Side-chain preferences of a minibinder against S-adenosylmethionine tRNA ribosyltransferase

The target was a bacterial S-adenosylmethionine tRNA ribosyltransferase.

Target sequence: MGRAIRTEDDAARSTAAHAERTCASCGRRMPANAGPETKWCSDACRRHKVDDTDRHLERTIDALLDARAATSTICPSDAARAIGGDTWRDLMEPARRAARRMVARGEVEITQGGSVVDPSTAKGPIRIRRPR

Starting binder sequence: MSEQKRKDLETLLRLLRKIENAKDKEEFLTNYNIFVMNVTEAMGKPKSFAARYIDRGKELFKTKPSEEARREAIELVESLLEEFLRQ

Structure prediction before any mutation:
Amino acid sequence: MGRAIRTEDDAARSTAAHAERTCASCGRRMPANAGPETKWCSDACRRHKVDDTDRHLERTIDALLDARAATSTICPSDAARAIGGDTWRDLMEPARRAARRMVARGEVEITQGGSVVDPSTAKGPIRIRRPR
Amino acid sequence: MSEQKRKDLETLLRLLRKIENAKDKEEFLTNYNIFVMNVTEAMGKPKSFAARYIDRGKELFKTKPSEEARREAIELVESLLEEFLRQ
């Protein structure tokens, strides 16, 4: 009689699959039914891999917040403008995605009306700040 | 000077040190652009004021050797710092 395979390993993998996993591109939570090795929430995000500009936006958000008082906020347009000059509008959505990836790593919070919001469900204009 | 002006000056000086110590073009321009945005806000000027300096910094690195581009960009930010201090 063989020993039953322990379900603890299966439960650990299932729990890890449902933990705060986020899309590697857009920073939103992965769907609950996403496989544990899936890195993107959609084919669109898989095609929009994080590139040098996207990483530069993250570093720029970091630098903007470091330059300000600890309680200060910025908006995505501050990062977009700091990189884009005249073409900053093209960087607005990339900047929002960068902010969400940084939330997933615990580096920043996203707020609306002064309250921390869930980056995966928030709609409308956002502010970015250091965690308190 | 006012408490807010003192805080703004401390921020601008920190950024100037980062600009002077930047090890590559991306680090330099990131801190240069942030300096320009901060001094613009501190002087109460519109965001279009900052945009022109940001575009000028990019043009310097496109058209001049790196050391010359850095020197000219530093002269621009030092001039802006002087203008801020004269307020």
């Amino acid at each position: 009689m063989g020993r039953a395979i322990r379900t603890e390993d299966d439960a650990a993998r299932s729990t890890a699959a449902h933990a705060e996993r986020t899309c590697a591109s857009c920073g939103r939570r992965m769907p609950a039914n996403a496989g544990p090795e899936t890195k993107w929430c959609s084919d669109a995000c898989r095609r929009h891999k994080v590139d040098d500009t996207d990483r530069h936006l993250e570093r720029t958000i970091d630098a903007l917040l470091d330059a300000r008082a600890a309680t200060s906020t910025i908006c995505p347009s501050d990062a977009a403008r700091a990189i884009g000059g005249d073409t900053w509008r093209d960087l607005m959505e990339p900047a929002r995605r960068a902010a969400r990836r940084m939330v997933a790593r615990g580096e920043v919070e996203i707020t609306q009306g002064g309250s921390v919001v869930d980056p995966s469900t928030a709609k409308g204009p956002i502010r970015i700040r250091r965690p308190r | 000077m006012s408490e807010q002006k003192r805080k703004d000056l401390e921020t601008l000086l920190r950024l100037l040190r980062k600009i002077e110590n930047a090890k590559d073009k991306e680090e330099f321009l990131t801190n240069y652009n942030i300096f320009v945005m901060n001094v613009t806000e501190a002087m109460g000027k519109p965001k279009s004021f900052a945009a022109r300096y940001i575009d000028r910094g990019k043009e310097l690195f496109k058209t001049k050797p790196s050391e010359e581009a850095r020197r000219e960009a530093i002269e621009l930010v030092e001039s802006l710092l002087e203008e801020f201090l004269r307020q």

All structures and mutational effects were inferred from computational predictions, and none was measured.

The first mutant combined N33V and M37R. In the starting binder, Asn33 hydrogen-bonded to the backbone of target Ala82, and Met37 lay against target Asp78, Arg81 and Ala82. Its predicted affinity came out far behind that of the start, which remained the incumbent. No reliable bound arrangement emerged, so the loss of the asparagine's hydrogen bond was only a possible cause.

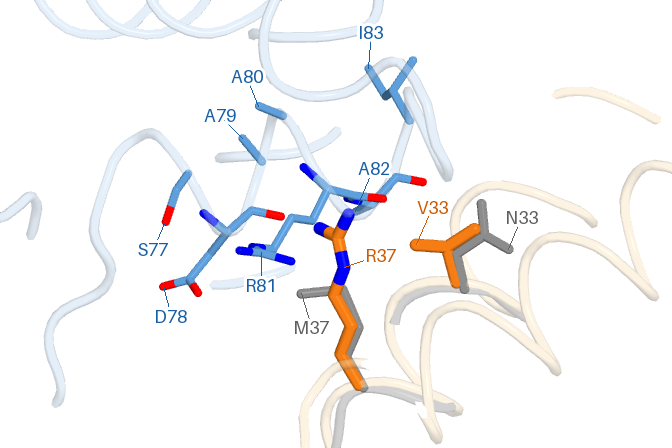
N33V and M37R superimposed on the starting pose near target Asp78, Arg81 and Ala82, with old side chains gray, new ones orange and target residues blue. The close-ups each come from a single predicted structure, whose polar contacts are dashed; the text goes by what most predictions agree on, which may be fewer bonds.

E26N and K58R replaced Glu26, which met target His56 and formed a salt bridge with Arg59, and Lys58, which grazed target Ile83 to Gly85. Together they appeared to disfavor predicted binding. Arg58 hydrogen-bonded to the target's Ile83 backbone, but Asn26 scarcely reached its partners, and binder Arg14 lost its bond to the target's Ala67 backbone. The losses probably outweighed the gain.

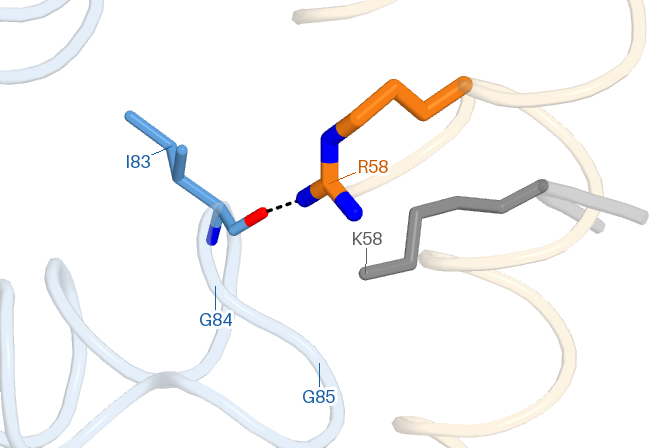
K58R beside target Ile83, Gly84 and Gly85.

E26M and N31Y changed the same glutamate along with Asn31, which had no stable target contact. When modeled, the pair appeared to enhance binding greatly, and this mutant became the incumbent. Met26 lay against target Asp52, His56 and Arg59, and Tyr31 against target Ala63. Binder Thr30, Ala51 and Ile54 gained packing, although some other contacts lapsed. Added nonpolar contact along the target helix seemed to more than repay the lost salt bridge to Arg59.

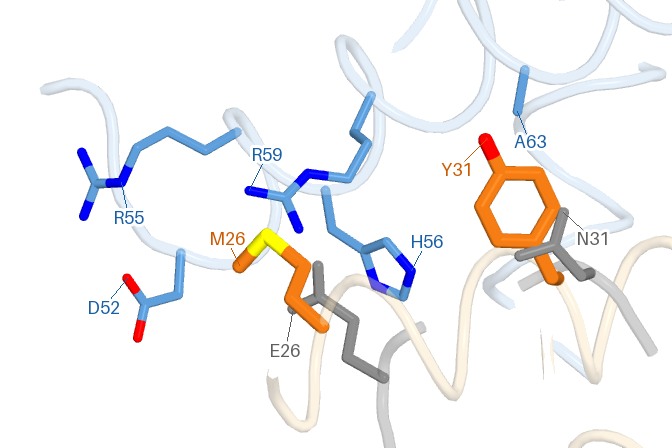
E26M and N31Y with target Asp52, Arg55, His56, Arg59 and Ala63.

I34V shortened a residue of the binder's second helix that touched target Ala63 and Leu64, while K47F replaced a third-helix lysine resting on target Arg81. Predicted affinity came out ahead of the incumbent's, and both mutations were carried forward. Val34 kept the same partners, and Phe47 reached target Arg81, Gly85 and Trp88. Either an easier fit for valine or the ring's broader contact could have been responsible.

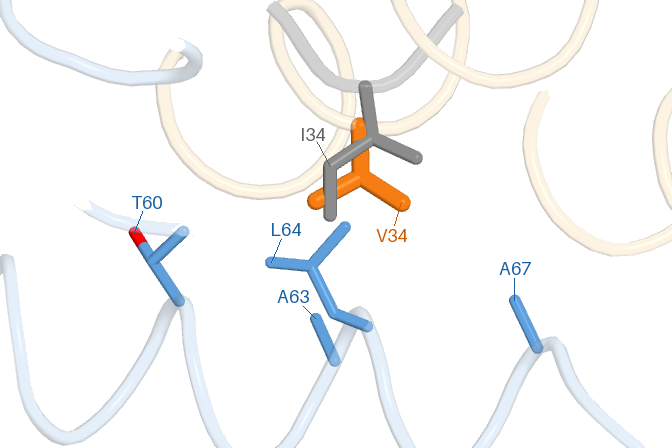
I34V among target Thr60, Ala63, Leu64 and Ala67.

M37F and A51L enlarged Met37, now resting on target Ala82, and Ala51, which touched target Gly85. Taken as a pair, they appeared to disfavor computed binding. Phe37 met target Leu64 and Asp78 instead, and Leu51 stayed on Gly85, but binder Phe47 and Ile54 both lost that glycine. The added bulk may have lifted the third helix from the target loop.

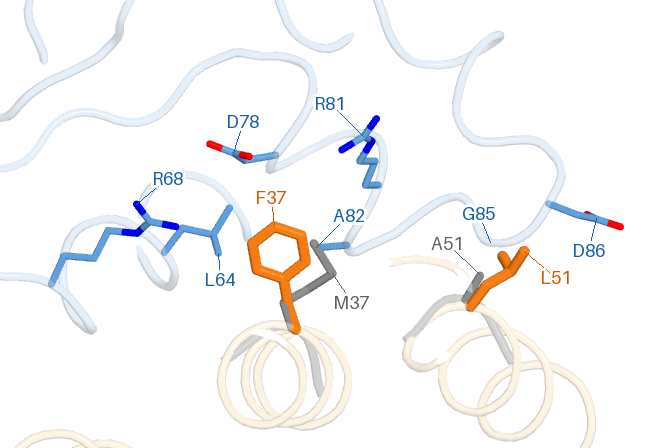
M37F and A51L near target Leu64, Asp78, Ala82 and Gly85.

M26Y and M37I replaced Met26, which now spanned target Asp52, Arg55, His56 and Arg59, and Met37 on target Ala82. The modeled effect was to impair binding. Ile37 preserved its contact, whereas Tyr26 kept only Asp52 and His56. A rigid ring probably followed this surface less well than flexible methionine.

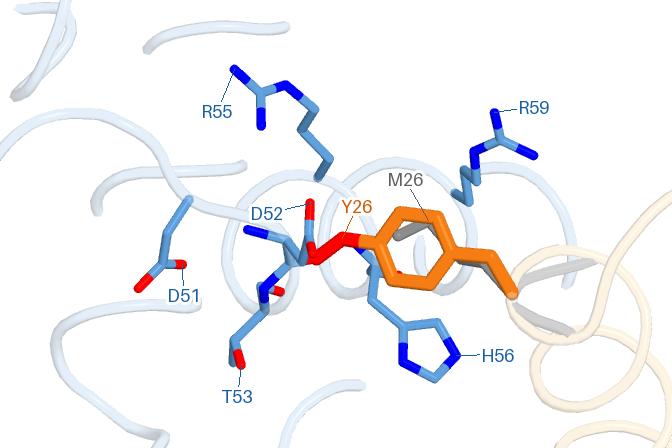
M26Y with target Asp52, Arg55, His56 and Arg59.

M26Y was then paired with F47Q, which removed the ring lying on target Arg81, Gly85 and Trp88. Set against the incumbent, this mutant fell behind in predicted affinity. Tyr26 retained only target His56 and Arg59, while Gln47 touched and hydrogen-bonded to target Arg81. The repeated narrowing of contact at position 26 implicated tyrosine, although neither mutant isolated it.

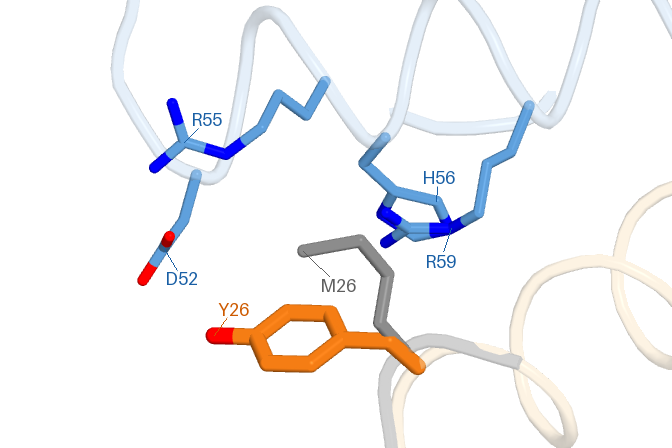
M26Y beside target Asp52, Arg55, His56 and Arg59.

V34M and M37Y enlarged the binder residues facing target Ala63 and Leu64, and target Ala82, respectively. In combination they appeared strongly unfavorable to predicted binding. Met34 kept valine's partners, but Tyr37 only skimmed target Asp78 and Arg81. Binder Thr11 and Phe47 lost target Ala67 and Gly85, respectively, suggesting that central bulk had pried the edges apart.

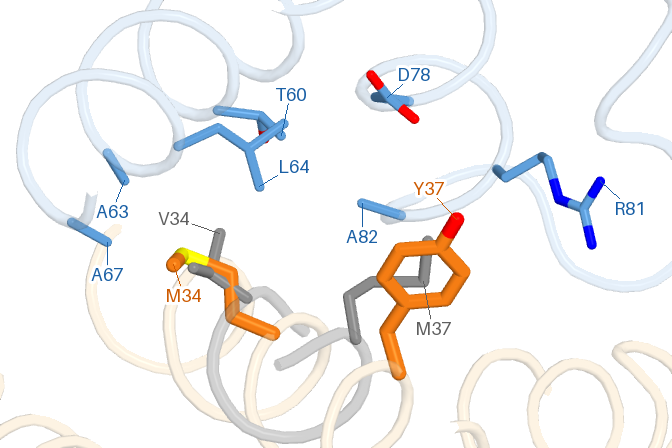
V34M and M37Y near target Ala63, Leu64, Asp78, Arg81 and Ala82.

L15V and L29G trimmed binder leucines that only brushed target Ala67 and His56, respectively. As modeled, they appeared to impair binding. Both contacts remained marginal, and binder Asp55 lost its hydrogen bond to the target's Asp86 backbone. The local contacts did not explain the result, although glycine and valine both generally support helices less well than leucine.

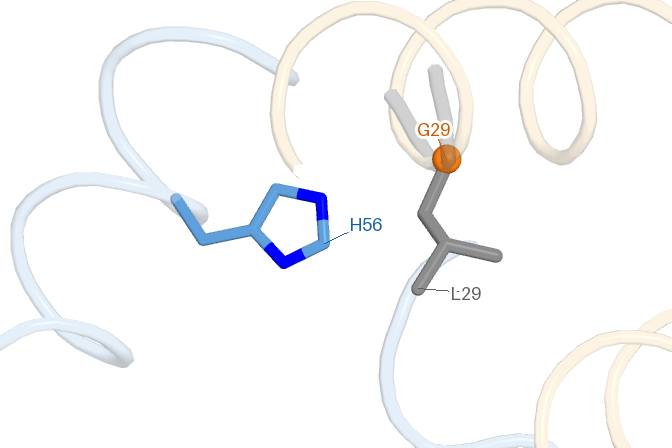
L29G beside target His56.

L29Y and I54E altered Leu29, at the fringe of target His56, and Ile54, which covered target Ala82 and Gly85. Predicted affinity came out far behind the incumbent's. Tyr29 made no lasting contact, and Glu54 hydrogen-bonded to the Gly85 backbone in place of packing. Other contacts shifted in both directions. Partly burying a charge where a hydrophobic residue had sat was a plausible cost.

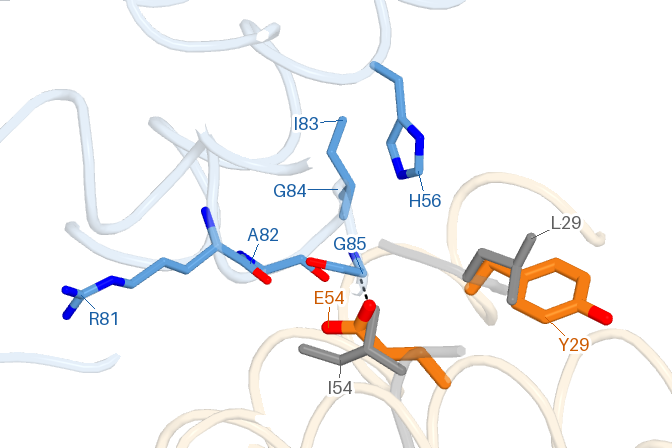
L29Y and I54E with target His56, Ala82 and Gly85.

T11K and E41R changed Thr11, which touched target Ala67, and Glu41, which formed a salt bridge with target Arg68. Taken together, they appeared neutral for predicted binding. Lys11 kept the packing and added a hydrogen bond to the Ala67 backbone, while Arg41 placed a like charge near Arg68. The effects may have canceled, or both may have been small.

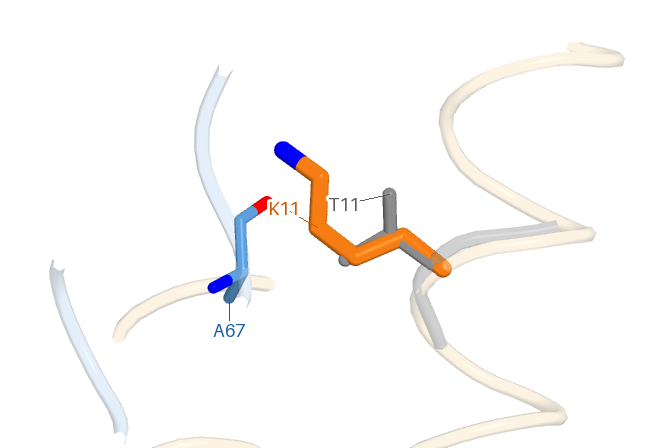
T11K beside target Ala67.

T30D and N33Q replaced Thr30, which hydrogen-bonded to target His56 and leaned on Arg59, and Asn33, which bonded to the target's Ala82 backbone. In the model, binding appeared severely impaired. Asp30 kept its contacts and added a salt bridge with Arg59, but Gln33 redirected its hydrogen bond to His56, and binder Met26 lost target Asp52 and His56. The longer amide may have upset a closely fitted polar network.

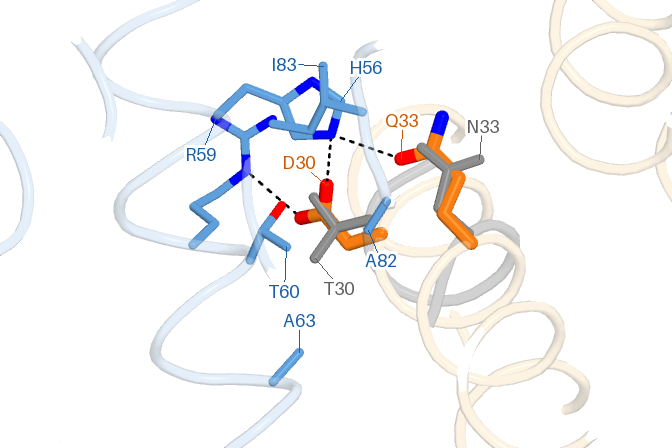
T30D and N33Q with target His56, Arg59 and Ala82.

M26S and V34N put small polar residues where Met26 had spanned target Asp52, Arg55, His56 and Arg59, and Val34 had met target Ala63 and Leu64. Expected affinity fell far behind that of the incumbent. The binder could not be placed with confidence, so new contacts were unknown, but stripping nonpolar surface from both sites was a likely cause.

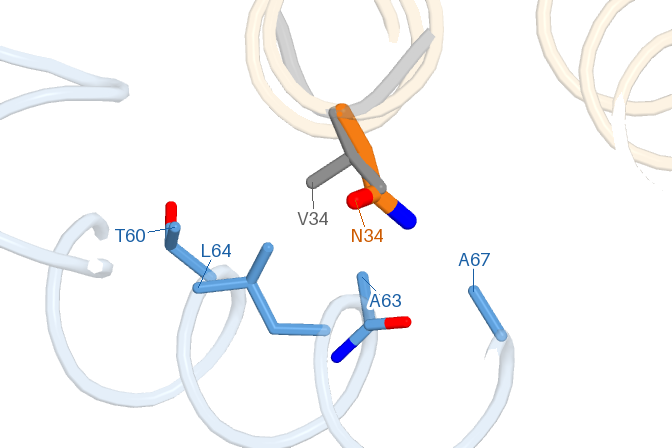
V34N superimposed on the incumbent's pose near target Thr60, Ala63, Leu64 and Ala67.

M37R and N38K introduced positive charges at Met37, on target Ala82, and Asn38, which grazed target Ala67. Jointly they appeared to disfavor computed binding. Arg37 retained Ala82 and formed a salt bridge and a backbone hydrogen bond with target Asp78, while Lys38 found no steady partner. These contacts did not account for the decline, though nearby target arginines may have opposed the added charge.

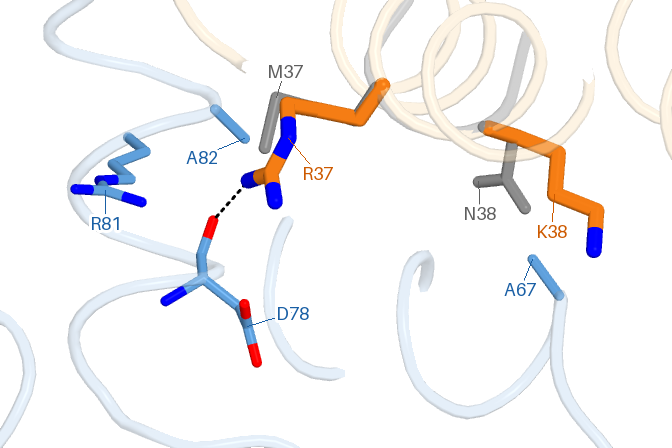
M37R and N38K with target Ala67, Asp78, Arg81 and Ala82.

L29N and D55I changed Leu29, marginally touching target His56, and Asp55, which bonded to the backbone of target Asp86 despite their like charges. Modeled binding appeared essentially unaffected. Asn29 remained peripheral, and Ile55 rested against Asp86. Relief of repulsion may have offset the lost hydrogen bond.

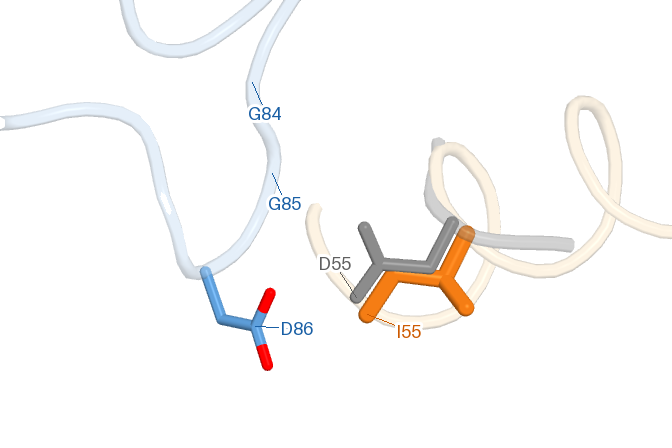
D55I beside target Gly84, Gly85 and Asp86.

R14K and Y31Q replaced Arg14, which skimmed target Asp66 and Ala67, and Tyr31, which lay on target Ala63. Predicted affinity came out about even with the incumbent's. Lys14 only brushed Asp66, and Gln31 hardly reached Ala63. The ring thus seemed dispensable, pointing indirectly to Met26 as the larger part of their earlier joint gain.

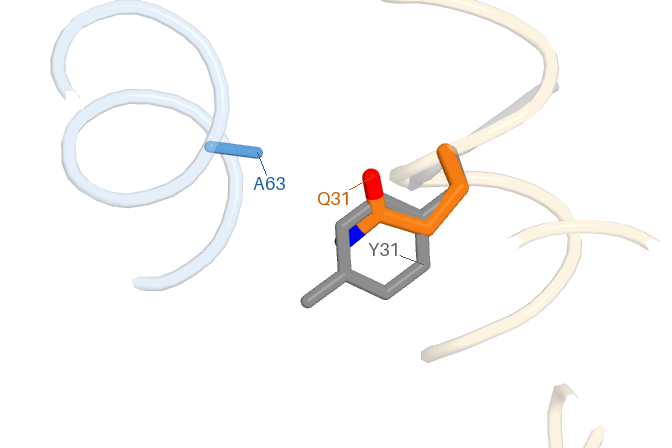
Y31Q beside target Ala63.

V34W and D55N altered Val34, seated against target Ala63 and Leu64, and Asp55, bonded to the target's Asp86 backbone. The pair appeared to disfavor predicted binding heavily. No dependable model of the complex resulted. Since position 55 had tolerated isoleucine, the likelier cause was that tryptophan exceeded the space at position 34.

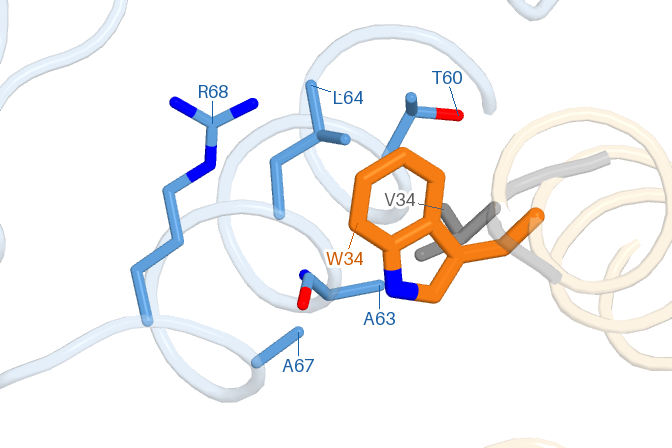
V34W superimposed on the incumbent's pose near target Thr60, Ala63, Leu64, Ala67 and Arg68.

K25E reversed a binder charge that had no steady target contact, and F47K restored lysine where the ring met target Arg81, Gly85 and Trp88. When modeled, they appeared to leave binding about unchanged. Glu25 stayed clear of the target, while Lys47 touched Arg81 and formed a salt bridge with target Asp78. Charge pairing may have substituted for aromatic packing, or Phe47 may have contributed less than its contacts implied.

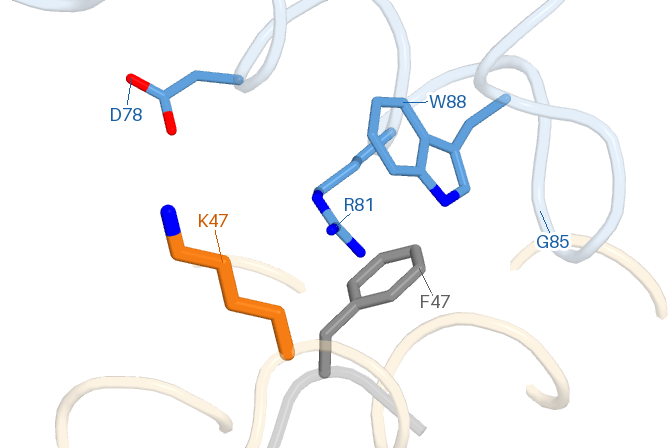
F47K with target Asp78, Arg81, Gly85 and Trp88.

L29M and K58A replaced Leu29, at the edge of target His56, and Lys58, which in the incumbent hydrogen-bonded to the backbones of target Ile83 and Gly84. Computed affinity came out roughly level. Met29 remained marginal and Ala58 had no stable contact, suggesting that the lysine's bonds were worth little, perhaps because water could replace them.

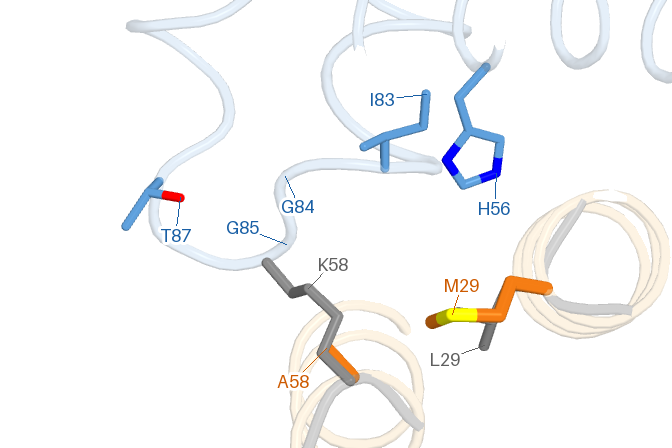
L29M and K58A with target His56, Ile83 and Gly84.

The best design overall was the fourth mutant, which carried E26M, N31Y, I34V and K47F. Its interface was modeled with confidence, and it was predicted to bind far better than the start.

Final binder sequence: MSEQKRKDLETLLRLLRKIENAKDKMEFLTYYNVFVMNVTEAMGKPFSFAARYIDRGKELFKTKPSEEARREAIELVESLLEEFLRQ

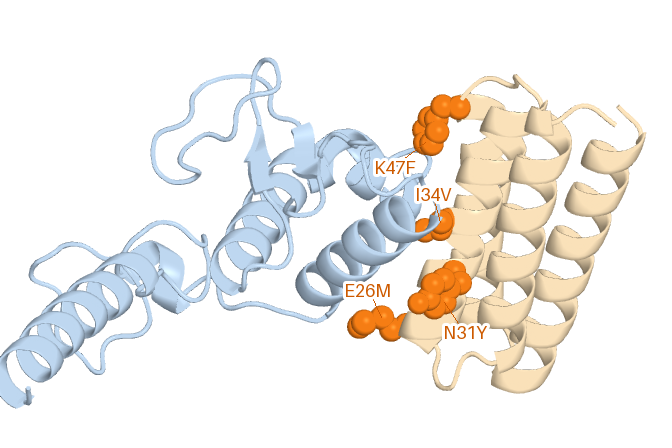
The final complex, with the target pale blue, the binder pale orange and the side chains of E26M, N31Y, I34V and K47F as orange spheres.

Because mutations came in pairs, preferences at single positions remained inferences. The predictions favored a binder whose second helix fitted closely against the target: flexible, nonpolar Met26 across target Asp52, Arg55, His56 and Arg59, compact Val34 on target Ala63 and Leu64, and Met37 on target Ala82. Between them, they favored short polar side chains, with Thr30 bonding to target His56 and Asn33 to the target's Ala82 backbone. On the third helix, small Ala51 and hydrophobic Ile54 suited the surface around target Gly85, and either phenylalanine or lysine served at position 47.

Binder positions 11, 14, 25, 31, 41, 55 and 58 each tolerated a substitution, and position 29 accepted asparagine or methionine. The predictions disfavored mutants with tyrosine or short polar residues at 26, bulky or polar residues at 34, any tested replacement at 37, a negative charge at 54, or glycine within the second helix. Close, uncrowded packing was a better guide to predicted binding than added salt bridges or hydrogen bonds.